# Reshaping a minibinder for amidophosphoribosyltransferase

We start with a helical minibinder of 75 residues that has no reliably predicted way of sitting on its target. That target is the glutamine amidotransferase type-2 domain of amidophosphoribosyltransferase from Staphylococcus epidermidis.

Here is the target: CGVFGIWNHPEAAQLTYMGLHSLQHRGQEGAGIVVSNHETLKGERGLGLLTEAIKDEHMSNIKGYPHAIGHVRYATSGNKGIENIQPFLYHFYDMSVGICHNGNLINAKSLRQNLEEQGAIFHSSSDTEVIMHLIRRSKAPTFEEALKESLRLIKGGFTFAILTKDALYGVVDPNAIRPLVVGKMENGAYILASETCAIDVLGAEFIQDIHAGEYVVITDE

And here is the starting design: DRLEELYEELEALIREHAGEDAIVRARHYARFELPELAERLLRRIFPDDPEARERARRLYRAIREELRRRRRERQ

This is the structural model for those sequences.
């Protein structure tokens, strides 16, 4: 799968589309884009190649938002329904969260069983949904602290791009099996991408890899 | 169709002077109507060729007009 994120660019949705197009080789089963501003999150997703999944009418619904994440899906199992197309967009009473994932959580099955025994209801077969349930069940006082607690519980090779109204998070597993790189646009907007090809196609500057077991938080400040 | 012919003309012009990454960027900038990014790209590709830059600008304008025409027809 391919992961992309961008923070603080007036053309965030369009640039996310371009970044995902450069990452199309990482997945052909579906694509999605979630955008945010400081008030709301909104998304579009579809099955198939990016050009089939996100058409001009879908783009018109998400233009004008300064922050975005995007995903191209490669299905390794028979789970090809639209319910598994990322980014997932969750609307809770107190916040909204967009999240997408590249990789595999080796303990996802056991975590999922425990969460279901606690009453969690899953709407997809995706490992990505597991971490959202962990975050929401955390008693930590902030989203970032809840994320950190949840990351200690998951194991595997993974990267996440997570978008809230206040921040973009890029997460890399402790072994850096699935890379995530940071780039910067000429206007100062920061980019997260699975590969440097997405940074190159946007004419952005490569900044760094996110190191093994680290995460970055990108905000207005 | 007319829009695809315009995209192909733009891509052919860029291909004479730049690699595939620039061609992909040029087409997306046209499709998404991003004139500031397009202008920056053109100045990088054609630093000393104002005629080529103006040819590209004419193609961008033609693509924009065709996109606007298609949107009006869909309403």
């Amino acid at each position: 799968c391919g992961v992309f994120g961008i923070w603080n660019h007036p053309e965030a949705a369009q640039l996310t589309y371009m970044g995902l197009h450069s990452l199309q080789h990482r997945g052909q089963e579906g694509a999605g884009i979630v955008v945010s501003n400081h008030e709301t999150l909104k998304g579009e997703r579809g099955l198939g190649l990016l050009t089939e999944a996100i058409k001009d009418e879908h783009m018109s619904n998400i233009k004008g938002y300064p922050h975005a994440i995007g995903h191209v899906r490669y299905a390794t199992s028979g789970n090809k329904g639209i319910e598994n197309i990322q980014p997932f967009l969750y609307h809770f009473y107190d916040m909204s969260v967009g999240i997408c994932h590249n990789g595999n959580l080796i303990n996802a099955k056991s975590l999922r069983q425990n969460l279901e025994e606690q009453g969690a209801i899953f709407h997809s077969s995706s490992d990505t949904e597991v971490i959202m349930h962990l975050i929401r069940r955390s008693k930590a006082p902030t989203f970032e602290e809840a994320l950190k607690e949840s990351l200690r519980l998951i194991k595997g090779g993974f990267t996440f791009a997570i978008l809230t109204k206040d921040a973009l998070y890029g997460v890399v597993d402790p072994n850096a099996i699935r890379p995530l790189v940071v780039g910067k646009m000429e206007n100062g907007a920061y980019i997260l991408a699975s590969e440097t090809c997405a940074i190159d196609v946007l004419g952005a500057e490569f900044i760094q890899d996110i190191h093994a077991g680290e995460y970055v938080v990108i905000t207005d400040e | 169709d007319r829009l695809e012919e315009l995209y192909e003309e733009l891509e052919a012009l860029i291909r004479e002077h730049a690699g595939e990454d620039a061609i992909v960027r040029a087409r997306h900038y046209a499709r998404f109507e991003l004139p500031e990014l397009a202008e920056r790209l053109l100045r990088r590709i054609f630093p000393d060729d104002p005629e080529a830059r103006e040819r590209a600008r004419r193609l961008y304008r033609a693509i924009r007009e065709e996109l606007r025409r298609r949107r009006r027809e869909r309403q």

Nothing here is measured in a lab: both the structures and the outcomes are computed. Every mutation is in the binder, and each design is made from the best design so far.

## 1. H28L and Y29M

Our first mutations, H28L and Y29M, are together expected to make little difference. They replace two rings on the binder's second helix with nonpolar, aliphatic side chains. Neither version can be placed with confidence, so there are no contacts to interpret, and we keep the starting design.

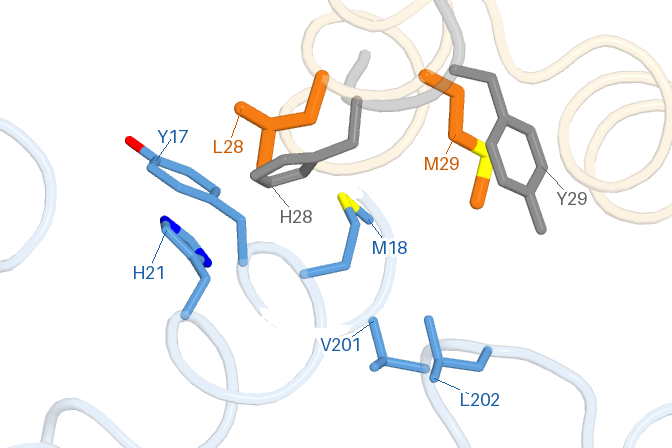
H28L and Y29M are shown with old side chains in gray, new ones in orange, and target Y17, M18, H21, V201 and L202 in blue. Here and below, any dashes link polar atoms that lie close in one sampled model; the text follows the consensus of the predictions, so the two can differ.

## 2. I23R, V24I, H28M and R44E

Next come I23R, V24I, H28M and R44E, a combination expected to hurt. The second helix gains a positive charge, while a charge on the third is reversed. With the binder still unplaced, we cannot say which change is responsible, and none is kept.

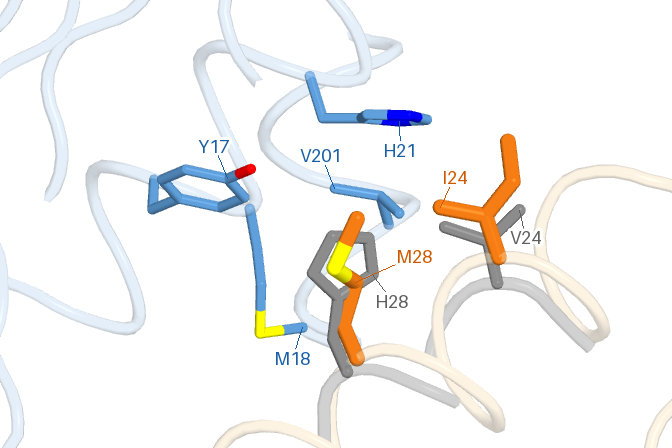
H28M and V24I appear with target Y17, M18, H21 and V201.

## 3. I23V and H28L

Pairing I23V with H28L is expected to hurt. On the second helix, one side chain gets shorter and another loses its polar ring. No trustworthy pose explains the decline, and we set the pair aside.

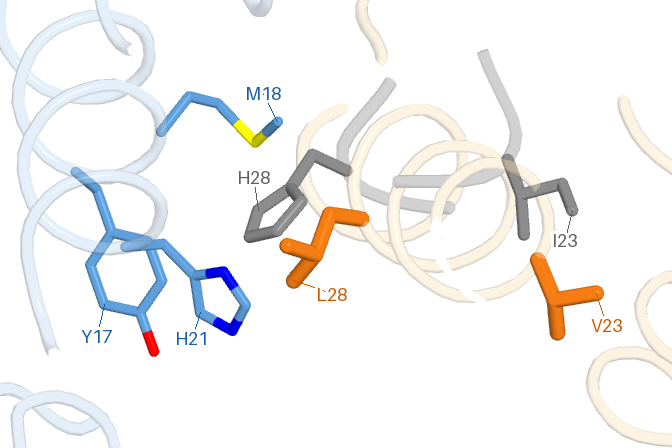
Here are H28L and I23V, with target Y17, M18 and H21.

## 4. H28L and R71E

Now H28L comes with R71E, a charge reversal on the fourth helix, and we expect this to hurt. Again there are no dependable contacts to read. Leucine at binder position 28 has not been enough to settle any of these designs, so the start remains our reference.

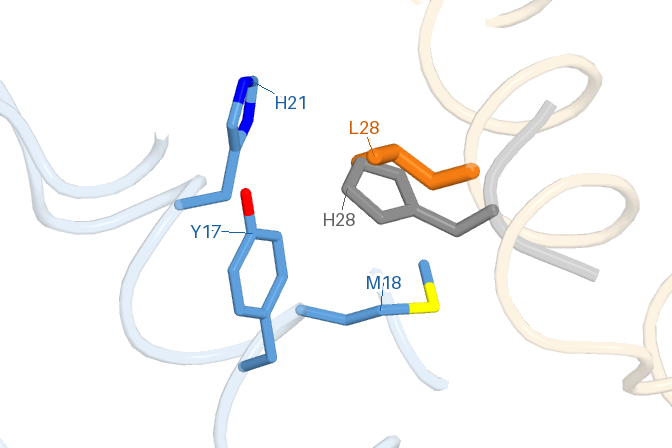
H28L is drawn with target Y17, M18 and H21.

## 5. H28M and L34K

Together, H28M and L34K are expected to help, and the binder now takes a definite position. Its M28 rests against M18 and H21 on a target helix. Its K34, in the loop after the second helix, forms a salt bridge with target E11 and also leans on target M18.

The chemistry is plausible: methionine can mold itself to a nonpolar surface, and lysine offers a hydrocarbon stem with a positive tip. The mutations arrive together, so we cannot divide the credit. Both go forward.

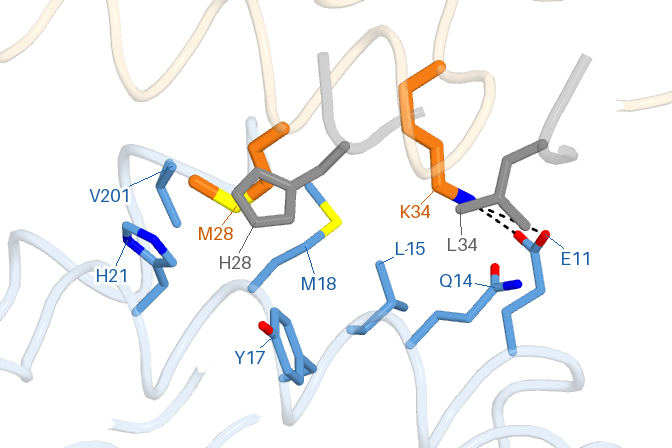
H28M and L34K are shown with target residues including E11, M18 and H21.

## 6. D21R and M28L

With D21R and M28L, we have a pair that is expected to help slightly. Binder D21 has no lasting contact, whereas the longer arginine just grazes target C197. Binder L28 stays against target H21 but gives up the methionine's contact with target M18. These small differences do not clearly explain the gain. This becomes the best design so far.

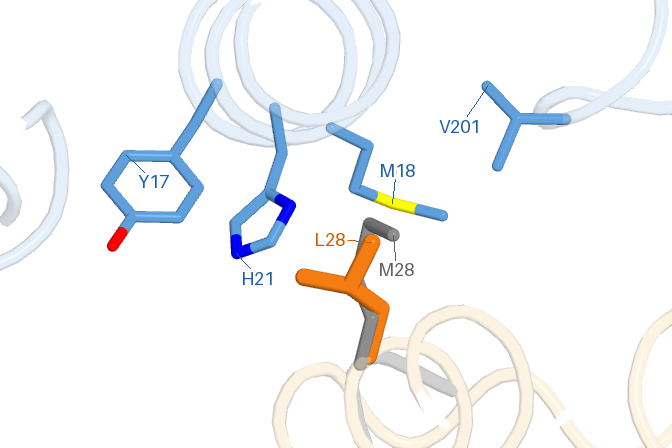
M28L appears with target Y17, M18, H21 and V201.

## 7. R25A and A52R

R25A with A52R is expected neither to help nor to hurt. Binder R25, on the second helix, lies against target D200 and V201, while alanine only brushes V201. Position 52, on the binder's fourth helix, has no steady contact either way. Meanwhile binder L28 picks up target M18, which may offset the loss. We keep design 6.

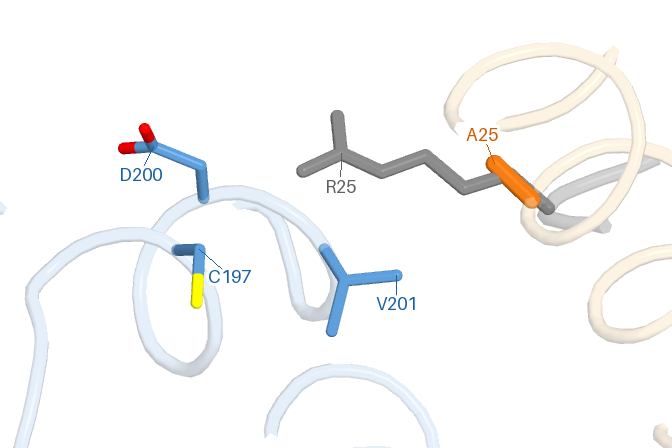
R25A is drawn with target C197, D200 and V201.

## 8. L28N, R31S, L37M and R40Y

Now take L28N, R31S, L37M and R40Y. They are expected to hurt badly, and the pose becomes uncertain.

Beforehand, binder L28 rests on target H21, and binder R31 lies against target Y17, hydrogen bonds to it and forms a salt bridge with target D56. On the binder's third helix, L37 meets target L202, and R40 skims target E186 and G203. Asparagine is probably a poor substitute for a nonpolar side chain, and serine lacks arginine's reach and charge, but any of the four could contribute. All are dropped.

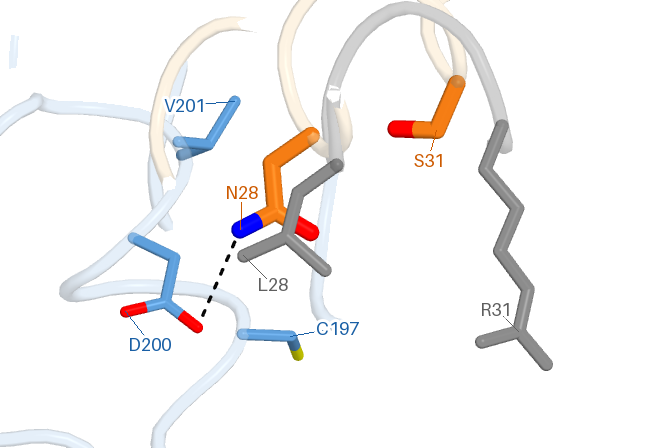
L28N and R31S appear with target C197, D200 and V201, the old binder laid onto the new pose.

## 9. R25A and K34L

Combining R25A with K34L is expected to hurt. Binder L34 touches target E11 but lacks the lysine's salt bridge and its contact with target M18. Binder A25 only skims target M18 and V201, where arginine presses on D200 and V201.

The binder also shifts. Its R21 gains contacts with target C197 and D200, and its L28 with target M18. But its Y29 loses a hydrogen bond to the backbone of target V201, and its F32 leaves target M18. Since design 7 tolerates R25A, K34L seems the likelier cause in this particular setting, perhaps through that shift. We stay with design 6.

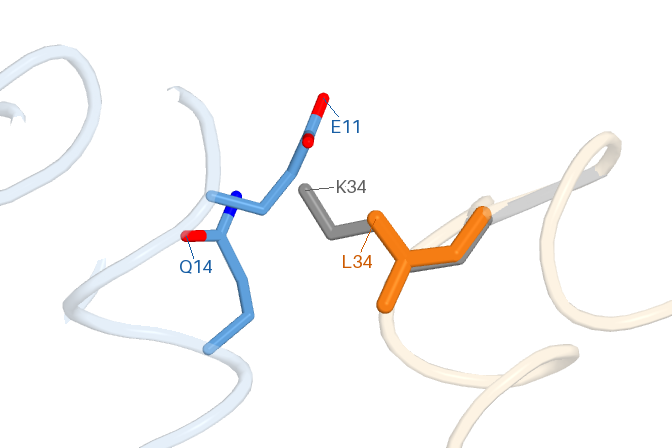
K34L is shown with target E11 and Q14, the old binder superimposed on the new pose.

## 10. F32N and L37F

We expect F32N and L37F to hurt a great deal, and the binder no longer has a reliable placement. Its F32, at the end of the second helix, normally spans target Q14, Y17 and M18, a surface that a small, polar asparagine probably cannot cover. A bulky ring at binder position 37 may also fit poorly where leucine meets target L202. Neither mutation is kept.

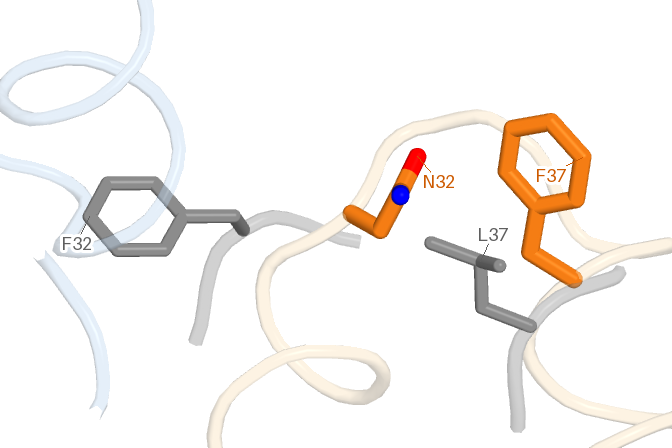
F32N and L37F are shown with the old binder laid onto the new pose and no target residue close enough to draw.

## 11. R31Y and K34S

The pair R31Y and K34S is expected to hurt severely, leaving the pose in doubt. It removes the binder's positive partners for target D56 and E11, side chains that also touch target Y17 and M18. Neither tyrosine nor serine can form a salt bridge, so losing both pairings at once is a reasonable explanation. Design 6 stands.

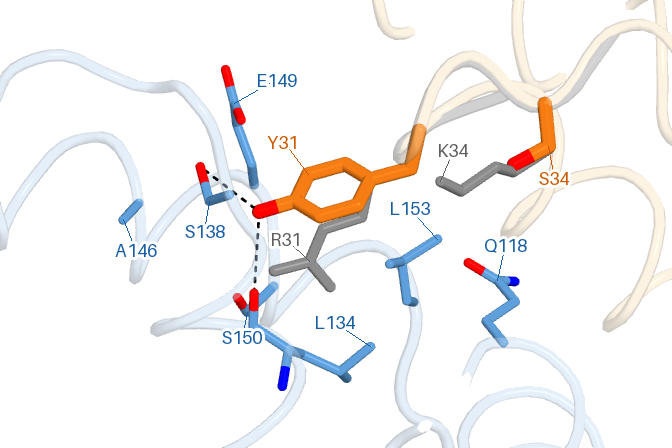
R31Y and K34S appear with target residues including L134, E149 and L153, the old binder overlaid on the new pose.

## 12. L28N and F32N

What about L28N with F32N? This is expected to hurt greatly, and no convincing pose survives. The binder's leucine and phenylalanine together cover target Q14, Y17, M18 and H21, along one face of a helix. Burying asparagine is costly unless it finds hydrogen bond partners, which suggests that this face prefers nonpolar side chains. We discard both mutations.

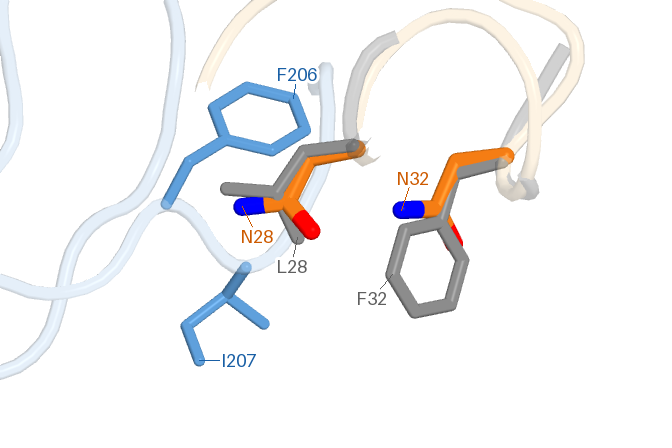
F32N and L28N are drawn with target F206 and I207, the old binder laid onto the new pose.

## 13. R21D and K34N

For R21D and K34N, the expectation is that they hurt sharply, and the placement turns unreliable. Binder R21 only grazes target C197, and design 5 settles with aspartate there. Suspicion therefore falls more on K34N: asparagine has neither the charge to pair with target E11 nor much nonpolar surface to offer instead. We leave both behind.

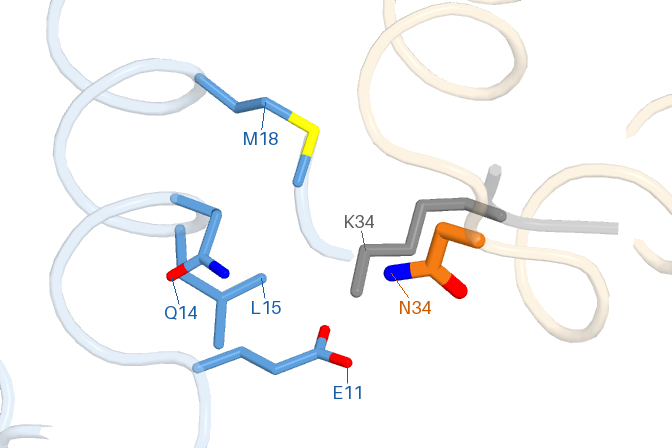
K34N is shown with target E11, Q14, L15 and M18.

## 14. R21D, Y29F, E33G and K34V

Made together, R21D, Y29F, E33G and K34V are expected to hurt heavily, and the binder cannot be placed with assurance. Phenylalanine lacks the hydroxyl that presumably links binder Y29 to the backbone of target V201. Valine cannot keep the salt bridge to target E11, and aspartate lacks arginine's reach toward target C197. Binder E33 has no steady contact, though glycine could loosen its loop. We cannot separate these effects, and we keep design 6.

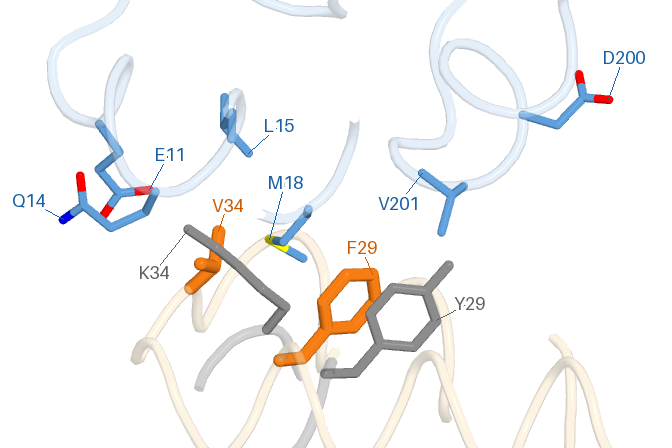
K34V and Y29F appear with target residues including E11, M18 and V201.

## 15. I23V, R25A, Y29M and K34L

Now consider I23V, R25A, Y29M and K34L, which together are expected to help. Binder position 23 has no steady contact before or after. Binder M29 keeps the tyrosine's contact with target M18 but lets go of target V201. As in design 9, binder A25 skims target M18 and V201, and binder L34 rests on target E11 without a salt bridge.

Elsewhere, the binder's L28 gains target M18, its F32 reaches target M59, and its R40 settles against target E186. Binder E36 is also no longer close to that like-charged E186.

Notice that this is design 9 plus I23V and Y29M, so those two jointly turn a loss into a gain. Perhaps the flexible methionine lets the helix seat better, but it is not tested alone. All four mutations go forward.

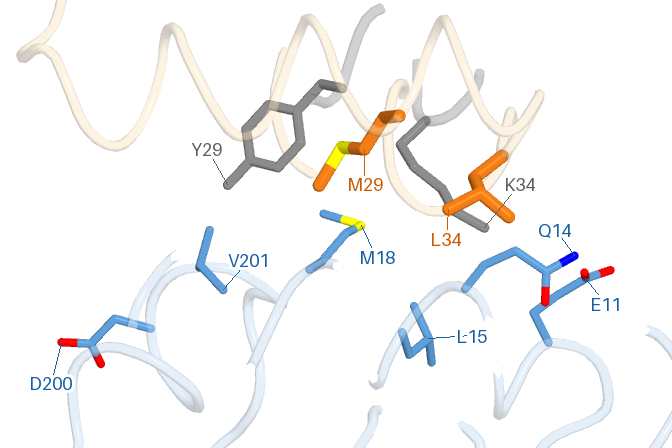
K34L and Y29M are drawn with target residues including E11, M18 and V201.

## 16. R31W and L34D

R31W and L34D are expected to hurt by a wide margin, and the binder takes a different pose. Its R31 had a hydrogen bond to target Y17 and a salt bridge to target D56. Tryptophan instead lies against target Y17, K55, D56 and M59, with a hydrogen bond to D56 and backbone hydrogen bonds to target Q14 and K63, so a well-connected residue does not guarantee a better design. Binder D34 loses the leucine's contact with target E11, possibly because the two acids repel. Neither mutation is kept.

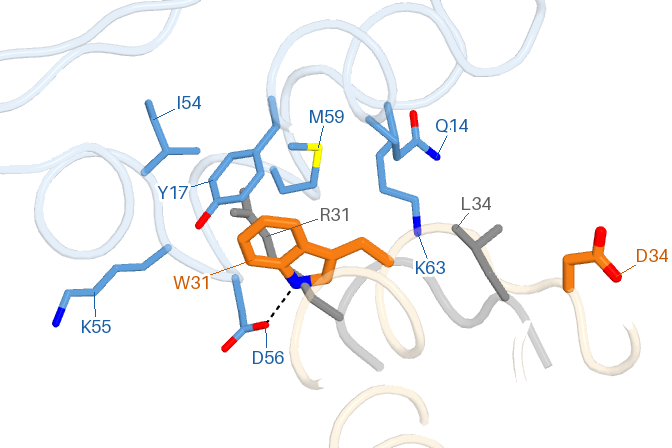
R31W and L34D appear with target residues including Y17, D56 and M59, the old binder laid onto the new pose.

## What this target wants

The best overall is design 15, predicted to be far better than the start, though with only moderate confidence in its interface. It carries D21R, I23V, R25A, H28L and Y29M, with position 34 back to its original leucine.

Here is its sequence: DRLEELYEELEALIREHAGERAVVAARLMARFELPELAERLLRRIFPDDPEARERARRLYRAIREELRRRRRERQ

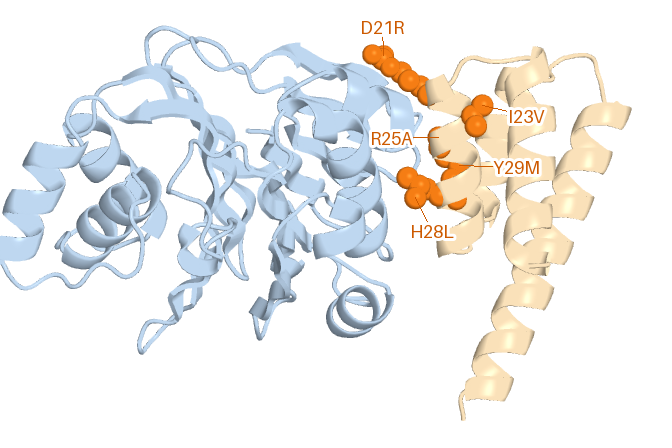
The whole final complex shows the target in pale blue, the binder in pale orange, and side chains that differ from the start as orange spheres.

The predictions favor a nonpolar face on the binder's second helix. There, V24 meets target H21, L28 covers target Y17, M18 and H21, M29 rests on target M18, and F32 spans target Q14, Y17, M18 and M59.

Around that face, they favor long, positive side chains. Binder R31 pairs with target D56 and hydrogen bonds to target Y17, while binder R40 pairs with target E186 and hydrogen bonds to the backbone of target G203. Binder L37 adds nonpolar contact with target M185. At binder position 34, beside target E11, either lysine or leucine can serve, depending on the other mutations.

The predictions disfavor designs with asparagine at binder position 28 or 32, a replacement for R31, or a short or acidic side chain at 34. Each of those changes comes with other mutations, so these warnings are inferences from the pattern across designs.